# Mutating a nanobody against D-aminoacyl-tRNA deacylase

The target, D-aminoacyl-tRNA deacylase: MKAVVTRVRSASVVVDDSVVGSIPDSDVGGLLVLIGVATGDTSATARAMAEKLARLRIFEGSTADGRPTEVSALDVDAPMLVVSQFTLMGDTSHGRRPSWSAAAKPAEAEPIFNACVEELRDRGLSVDTGVFGAYMAVESVNDGPFTVLVDIPSGDRS

The starting nanobody, numbered sequentially along its chain: QVQLVESGGGSVQAGGSLRLSCAASGYIPSIHSIAWFRQAPGKGDERVAVILIKEDIINYADSVKGRFTISQDNAKNTVYLQMNSLKPEDTALYYCASKQEDESGKATYNWGQGTQVTVSS

This is the structural model for those sequences.
Amino acid sequence: MKAVVTRVRSASVVVDDSVVGSIPDSDVGGLLVLIGVATGDTSATARAMAEKLARLRIFEGSTADGRPTEVSALDVDAPMLVVSQFTLMGDTSHGRRPSWSAAAKPAEAEPIFNACVEELRDRGLSVDTGVFGAYMAVESVNDGPFTVLVDIPSGDRS
Amino acid sequence: QVQLVESGGGSVQAGGSLRLSCAASGYIPSIHSIAWFRQAPGKGDERVAVILIKEDIINYADSVKGRFTISQDNAKNTVYLQMNSLKPEDTALYYCASKQEDESGKATYNWGQGTQVTVSS
Repeated sequence: MKAVVTRVRSASVVVDDSVVGSIPDSDVGGLLVLIGVATGDTSATARAMAEKLARLRIFEGSTADGRPTEVSALDVDAPMLVVSQFTLMGDTSHGRRPSWSAAAKPAEAEPIFNACVEELRDRGLSVDTGVFGAYMAVESVNDGPFTVLVDIPSGDRS
Repeated sequence: QVQLVESGGGSVQAGGSLRLSCAASGYIPSIHSIAWFRQAPGKGDERVAVILIKEDIINYADSVKGRFTISQDNAKNTVYLQMNSLKPEDTALYYCASKQEDESGKATYNWGQGTQVTVSS
């Protein structure tokens, strides 16, 4: 399972001219998370991804004596917008056309994607999503240079 | 189970100061953080400050940076909010909340009942 995680001031997902999920503009902002589900990912993979996403320290904090430090989305209750994007599983190592064979098929991917979202919600995070399988327009404003790649390898190929 | 009791609210003139206390009973090692929230009349809740108990790491809302200070006294199981340079827009019900995590990482929240702060012009 792969994710692209961006710290954003705001983000939204639009389907058929309607906003279906968002992070409103705020001081904390939030995380825009694009997720690709790989063939062989399981609910355990989804749980590991959710743990990583919740605790990734890319928000601003301070020590008691006022020195800058980092905190997680979980620490500051930052909202997330989590969007399925199977093309993250694209292999670009050969030629000019990506190979998508590492991506789980929609029927396999959707339950695992939903398990990741539910694990984040169980941790107390506010999580919006897009519409799985829809053509989605994703809008966002980056909050500085924080875009991070997260790769949780599949431990199971059954 | 964690129980939270707020104190220190009251009425003050603009420019004044107040110190709020959030006393935790049943304080357990599972407490991750304690936060201060406020609810102004006709408005939604705003998180004004949070402290990570074990790490002593802090985050403030922009609306209170430089005026409010969150701190803790672990010997008393108490978190404080020092509020300086108070403005009429700081008028709200102030309450604290604790976040606990179980071994699976699932969060449980506990809320205090709040203490009223009123800032007059």

All structures are computed, and each effect reflects how a structure prediction model rates the interface, with nothing measured.

## Contacts across the three CDRs

The first variant carries Lys106Leu in the binder's CDR3, where the lysine rests against target Asp122. Predicted affinity falls, and the starting design remains the current lead. Leucine only grazes Asp122, so a long, positively charged side chain probably suits this acidic helix residue better.

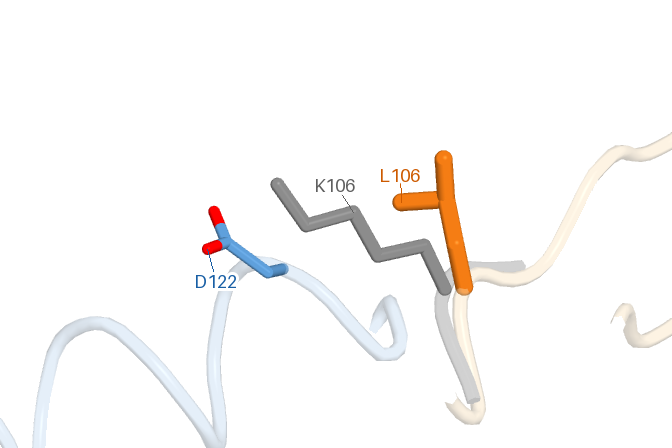
Lys106Leu beside target Asp122, with the old side chain in gray, the new one in orange and the target in blue. Dashes in these pictures mark polar contacts in a single prediction; the text counts only contacts that most of the models share.

Asp56Ser changes a CDR2 residue whose backbone hydrogen-bonds to that of target Ala64. The modelled interaction is essentially unchanged, and the mutation is not kept. Serine makes the same bond, which presumably depends little on the side chain.

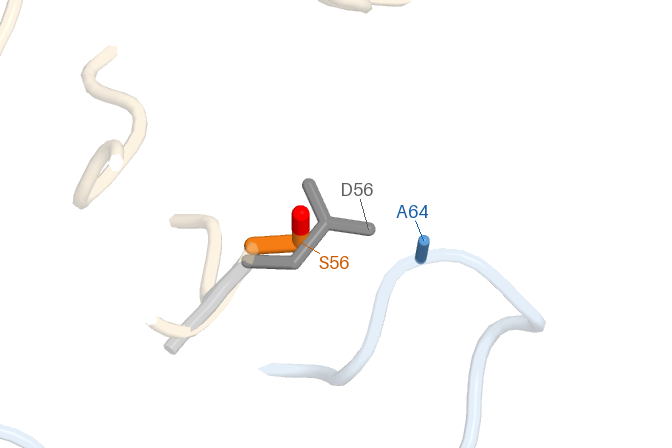
Asp56Ser with target Ala64.

In CDR1, Ser33Thr adds a methyl group to a residue with no consistent partner on the target. The modelled interaction gets stronger, and this variant becomes the current lead. Thr33 just brushes target Asp75. Elsewhere, binder Leu52 reaches target Val71 and binder Tyr109 hydrogen-bonds to the backbone of target Gly124, although binder Glu46 also nears the similarly charged target Asp27. The benefit may come indirectly, from how the loops settle.

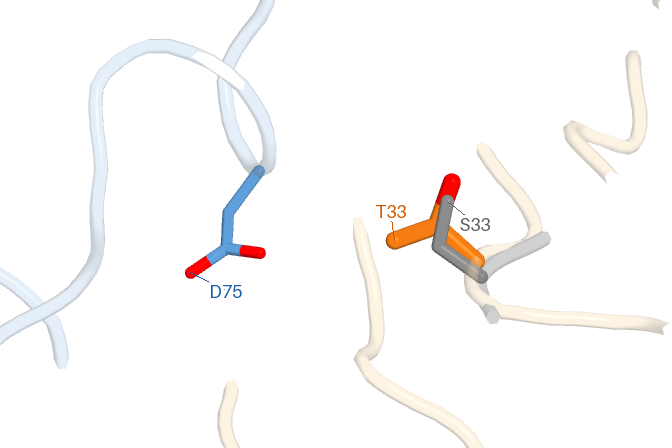
Ser33Thr with target Asp75.

Ile58Phe places a ring in CDR2, at a residue that shares a backbone hydrogen bond with Ser62 in a target strand. Predicted affinity stays about level, so Ile58 is retained. Phenylalanine keeps that bond and lies against target Thr63 and Ala64, while binder Arg47 gains a salt bridge to target Asp77. Losing the bond between binder Asp56 and target Ala64 may offset these additions.

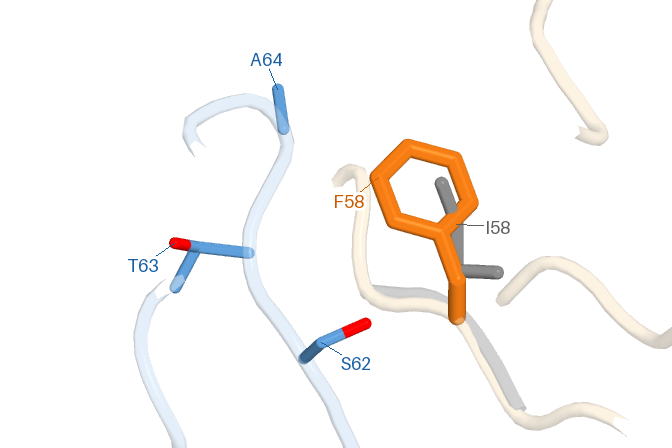
Ile58Phe with target Ser62, Thr63 and Ala64.

## The charged side chains of CDR3

Lys99Ile replaces a binder lysine that forms a salt bridge with target Asp77 and a hydrogen bond to the backbone of target Leu74. Predicted affinity falls sharply, and Lys99 stays. The model can no longer place the nanobody reliably. Isoleucine's side chain can make neither polar contact, which suggests that the lysine's amino group is an anchor.

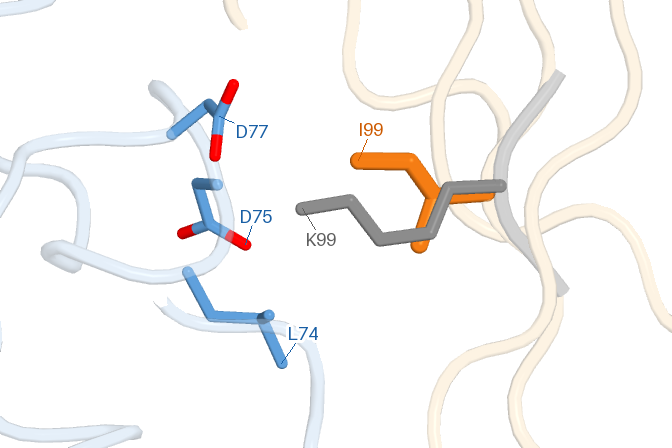
Lys99Ile with target Leu74, Asp75 and Asp77.

Two residues along, Glu101Trp exchanges a glutamate paired with target Arg55 for a large aromatic group. The modelled interaction gets weaker, and the variant is set aside. Tryptophan leans on target Leu74, but the salt bridge is gone, as are the contacts of binder Asp56 with target Ala64 and binder Tyr109 with target Gly124. Its bulk may disturb the wider fit.

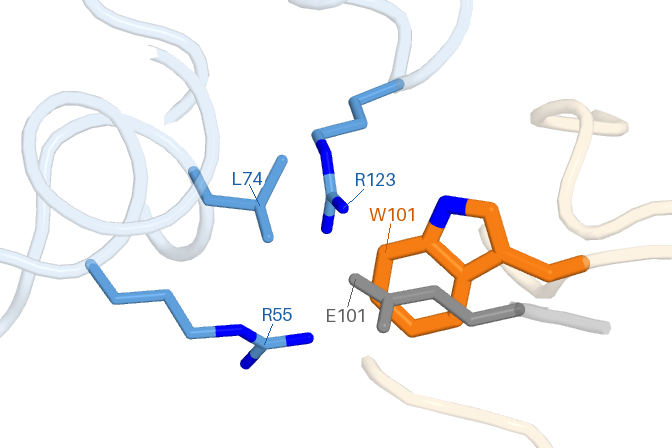
Glu101Trp with target Arg55, Leu74 and Arg123.

## CDR2 opposite target Val71 and Asp75

Binder Leu52 sits against target Val71 and Asp75, and Leu52Ala trims its side chain to a methyl group. The modelled interaction gets much weaker, leaving the current lead in place. No dependable arrangement of the complex emerges, plausibly because alanine is too short to fill the space.

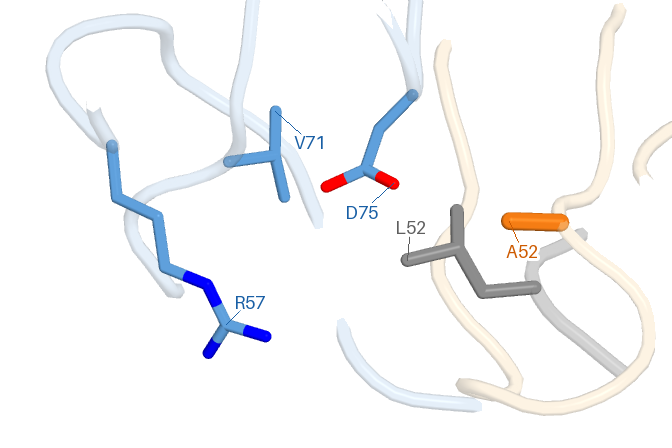
Leu52Ala with target Arg57, Val71 and Asp75.

Leu52Tyr puts a phenol ring where the same leucine meets target Val71 and Asp75. Predicted affinity falls steeply, and tyrosine is not adopted. The binding geometry is again uncertain, and a likely reason is that the long, rigid ring needs more room than the site offers.

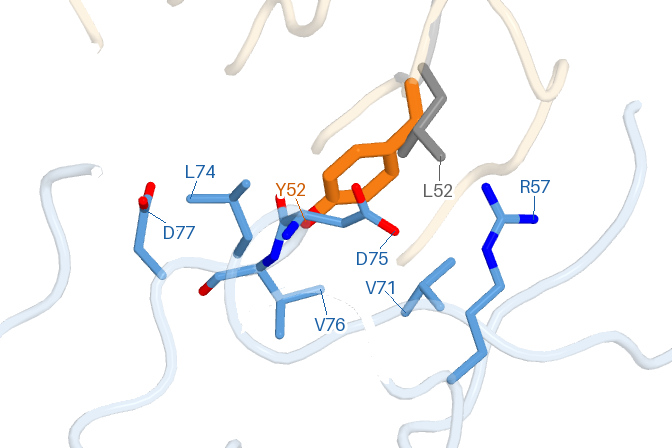
Leu52Tyr laid onto the earlier design's pose, with target Arg57, Val71 and Leu74 through Asp77.

Leu52Val shortens this neighbour of target Val71 and Asp75 by one carbon. Predicted affinity rises, and the current lead now carries both Thr33 and Val52. Valine keeps the contact with Asp75, binder Thr33 settles against that aspartate too, and binder Ile57 takes over the contact with Val71. A compact, branched side chain may let its neighbours close in.

That apparently outweighs several costs. Binder Glu55 loses its salt bridge with target Arg57 and ends up near Asp75, while binder Asp56 loses its bond to target Ala64 and binder Tyr109 its packing against target Gly124.

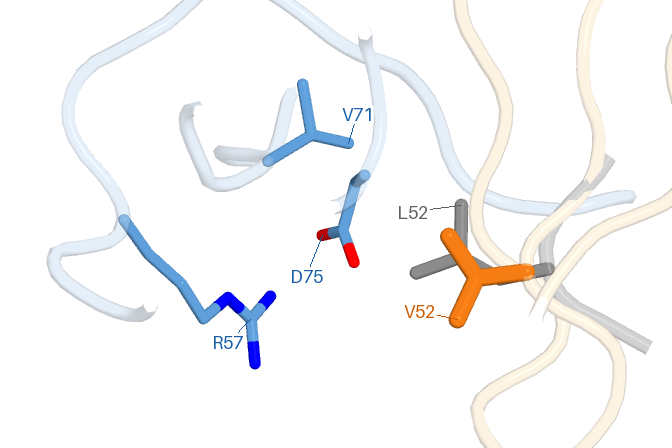
Leu52Val with target Arg57, Val71 and Asp75.

## Polar positions in the binding loops

In the current lead, binder Glu101 forms its salt bridge with target Arg123, and Glu101Lys reverses its charge. The modelled interaction weakens, so the mutation is dropped. Lysine lies near both Arg55 and Arg123 of the target, where repulsion between positive charges is the likely penalty.

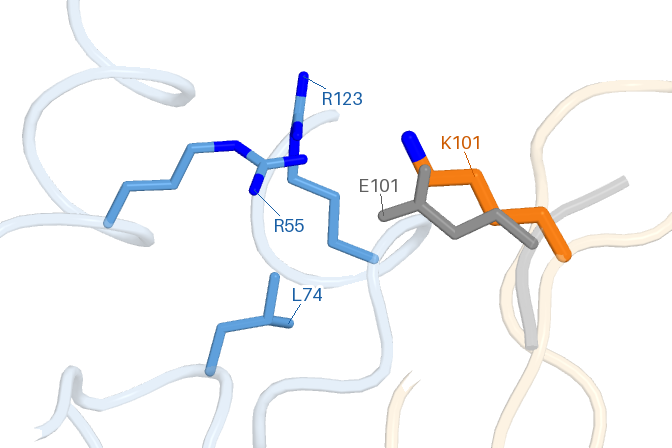
Glu101Lys with target Arg55, Leu74 and Arg123.

Asn59Glu alters a CDR2 asparagine that hydrogen-bonds to the backbone of target Glu60 and touches target Val76. A large fall in predicted affinity follows, and Asn59 is retained. The complex is too uncertain for new contacts to be read. Glutamate is longer, lacks the amide's hydrogen-bond donor and would bring negative charge toward Glu60, any of which could matter.

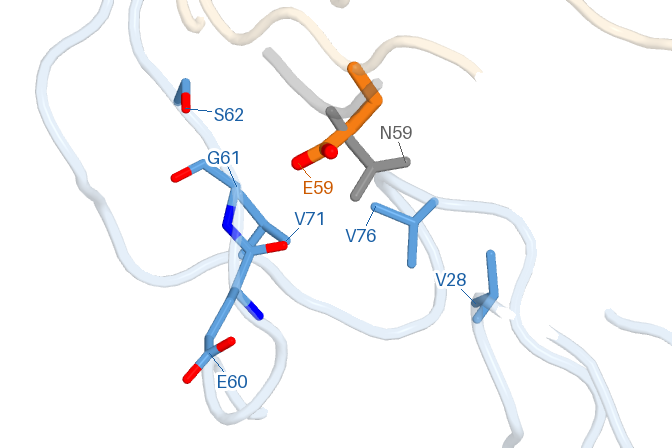
Asn59Glu with target residues including Glu60, Val71 and Val76.

Ser30Asn changes a CDR1 residue that does not regularly touch the target. Predicted affinity holds roughly steady, and serine stays. Asparagine finds no lasting partner either, consistent with a position outside the interface.

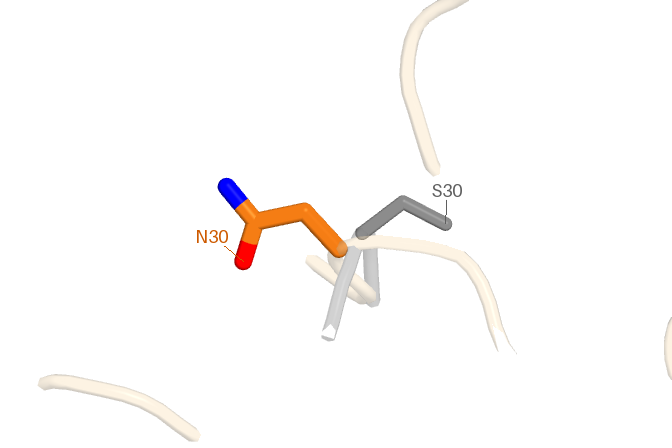
Ser30Asn, with no target residue close enough to be drawn.

Glu55His removes a negative charge in CDR2 that sits near the likewise negative target Asp75. The modelled interaction gets weaker, and the current lead keeps Glu55. Histidine makes no persistent contact, and the salt bridge from binder Glu101 to target Arg123 disappears. That distant loss may contribute, but the local contacts do not explain the result.

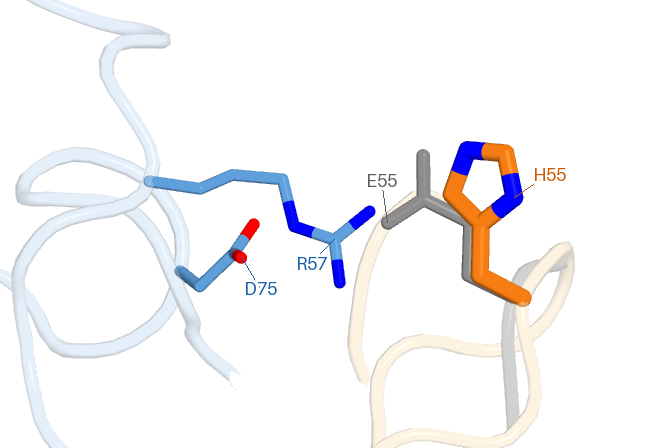
Glu55His with target Arg57 and Asp75.

Asn59Gly deletes the binder side chain that meets target Val76 and the backbone of target Glu60. Predicted affinity falls a long way, and the variant is discarded. The model finds no convincing placement for the nanobody. Since glycine adds neither charge nor bulk, the simplest reading of both mutations here is that asparagine's own fit and hydrogen bond matter.

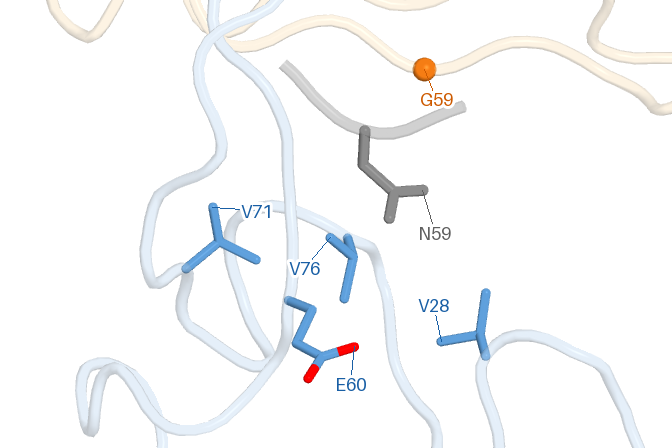
Asn59Gly with target Val28, Glu60, Val71 and Val76.

## Facing the target's helices

Val52Lys introduces a positive charge where the binder's valine rests on target Asp75. The modelled interaction gets far weaker, so Val52 remains. Lysine does touch Asp75 and forms a salt bridge with it, and binder contacts with target Ala64 and Gly124 are gained. However, binder Thr33 loses its packing against Asp75, and binder Ile57 parts from target Val71. A close fit here seems to count for more than pairing charges.

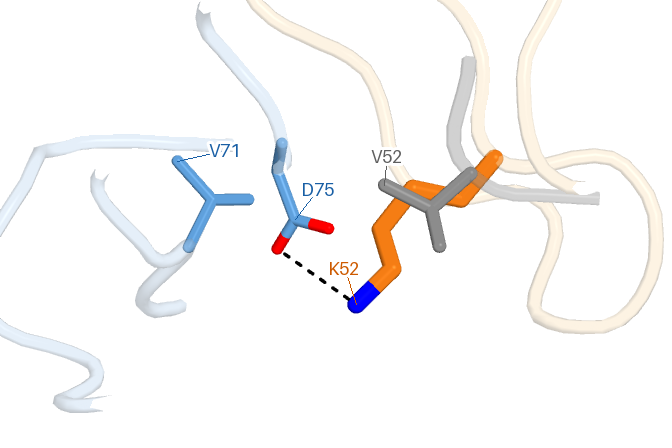
Val52Lys with target Val71 and Asp75.

Glu101Leu swaps the CDR3 glutamate paired with target Arg123 for a medium-sized hydrophobic residue. The modelled interaction gets stronger, and Leu101 joins Thr33 and Val52 in the current lead. Leucine nestles against target Leu74. Binder Lys99 gains a hydrogen bond to the backbone of target Arg123, while binder Tyr109 bonds to target Asp77 and lies against target Gly124. Tryptophan also reaches Leu74, in an earlier background, so leucine's advantage may be that it covers this nonpolar patch without crowding its surroundings.

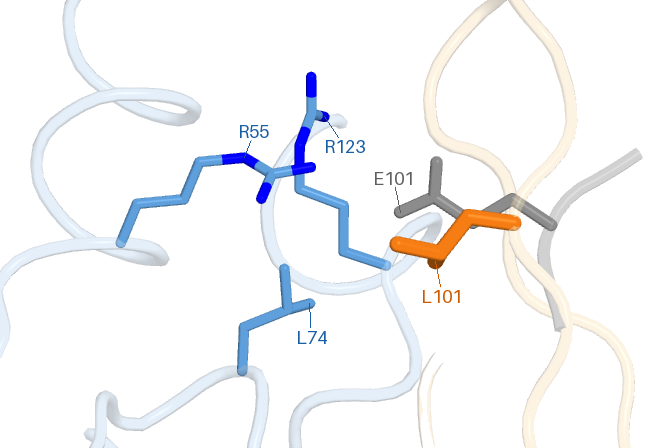
Glu101Leu with target Arg55, Leu74 and Arg123.

Ser104Arg changes a CDR3 residue whose backbone hydrogen-bonds to target Arg47. Predicted affinity hardly moves, and the mutation is not carried forward. The bond survives, although the two arginines are now close together. A contact made through the backbone probably leaves some freedom for the side chain.

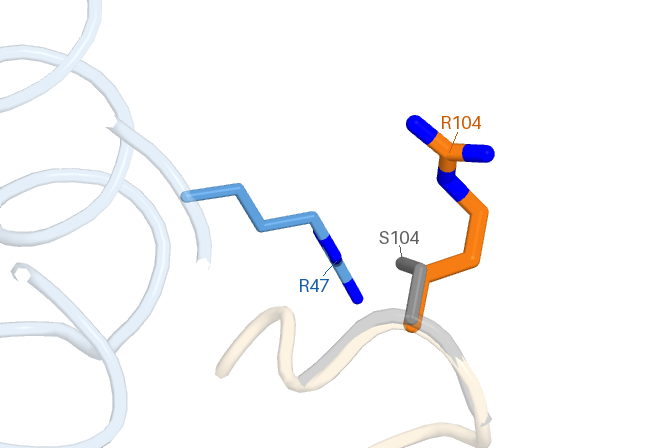
Ser104Arg with target Arg47.

## The interface as a whole

The best design combines Ser33Thr, Leu52Val and Glu101Leu. Its interface is modelled with confidence, and its predicted affinity is far above that of the starting nanobody.

Its sequence: QVQLVESGGGSVQAGGSLRLSCAASGYIPSIHTIAWFRQAPGKGDERVAVIVIKEDIINYADSVKGRFTISQDNAKNTVYLQMNSLKPEDTALYYCASKQLDESGKATYNWGQGTQVTVSS

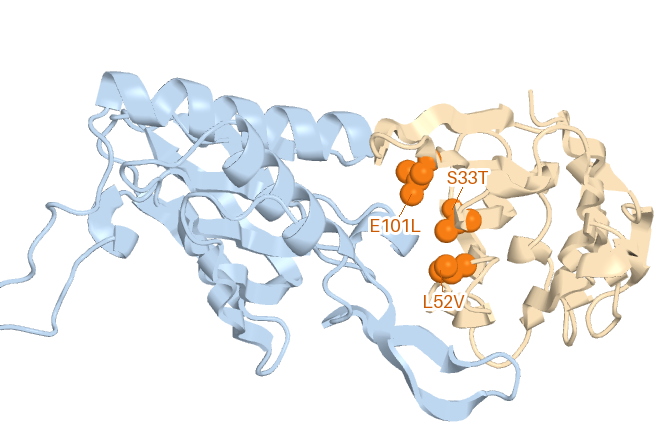
The whole final complex, with the target in pale blue, the binder in pale orange and the side chains that differ from the start as orange spheres.

The predictions favor a binder that fits closely around target Leu74 through Asp77. Lysine at binder position 99 pairs with Asp77 and bonds to the target backbone, while asparagine at 59 spans target Val76 and the backbone of target Glu60. Target Asp75 is best met by a compact valine at 52 with threonine at 33 alongside. At 101, leucine against target Leu74 is preferred even to a salt-bridging glutamate. Binder His32, Arg47 and Tyr109 also contact this stretch, though no variant tests them.

The predictions also lean toward keeping Glu55 and Lys106 in the binder, and are indifferent to the mutations tried at 30, 56, 58 and 104, where the original residues make backbone contacts or none. They most strongly disfavor losing the polar side chains at 59 and 99, or placing a tiny, aromatic or long positively charged residue at 52. Less severely, they disfavor a bulky ring or a positive charge at 101, beside target Arg55 and Arg123.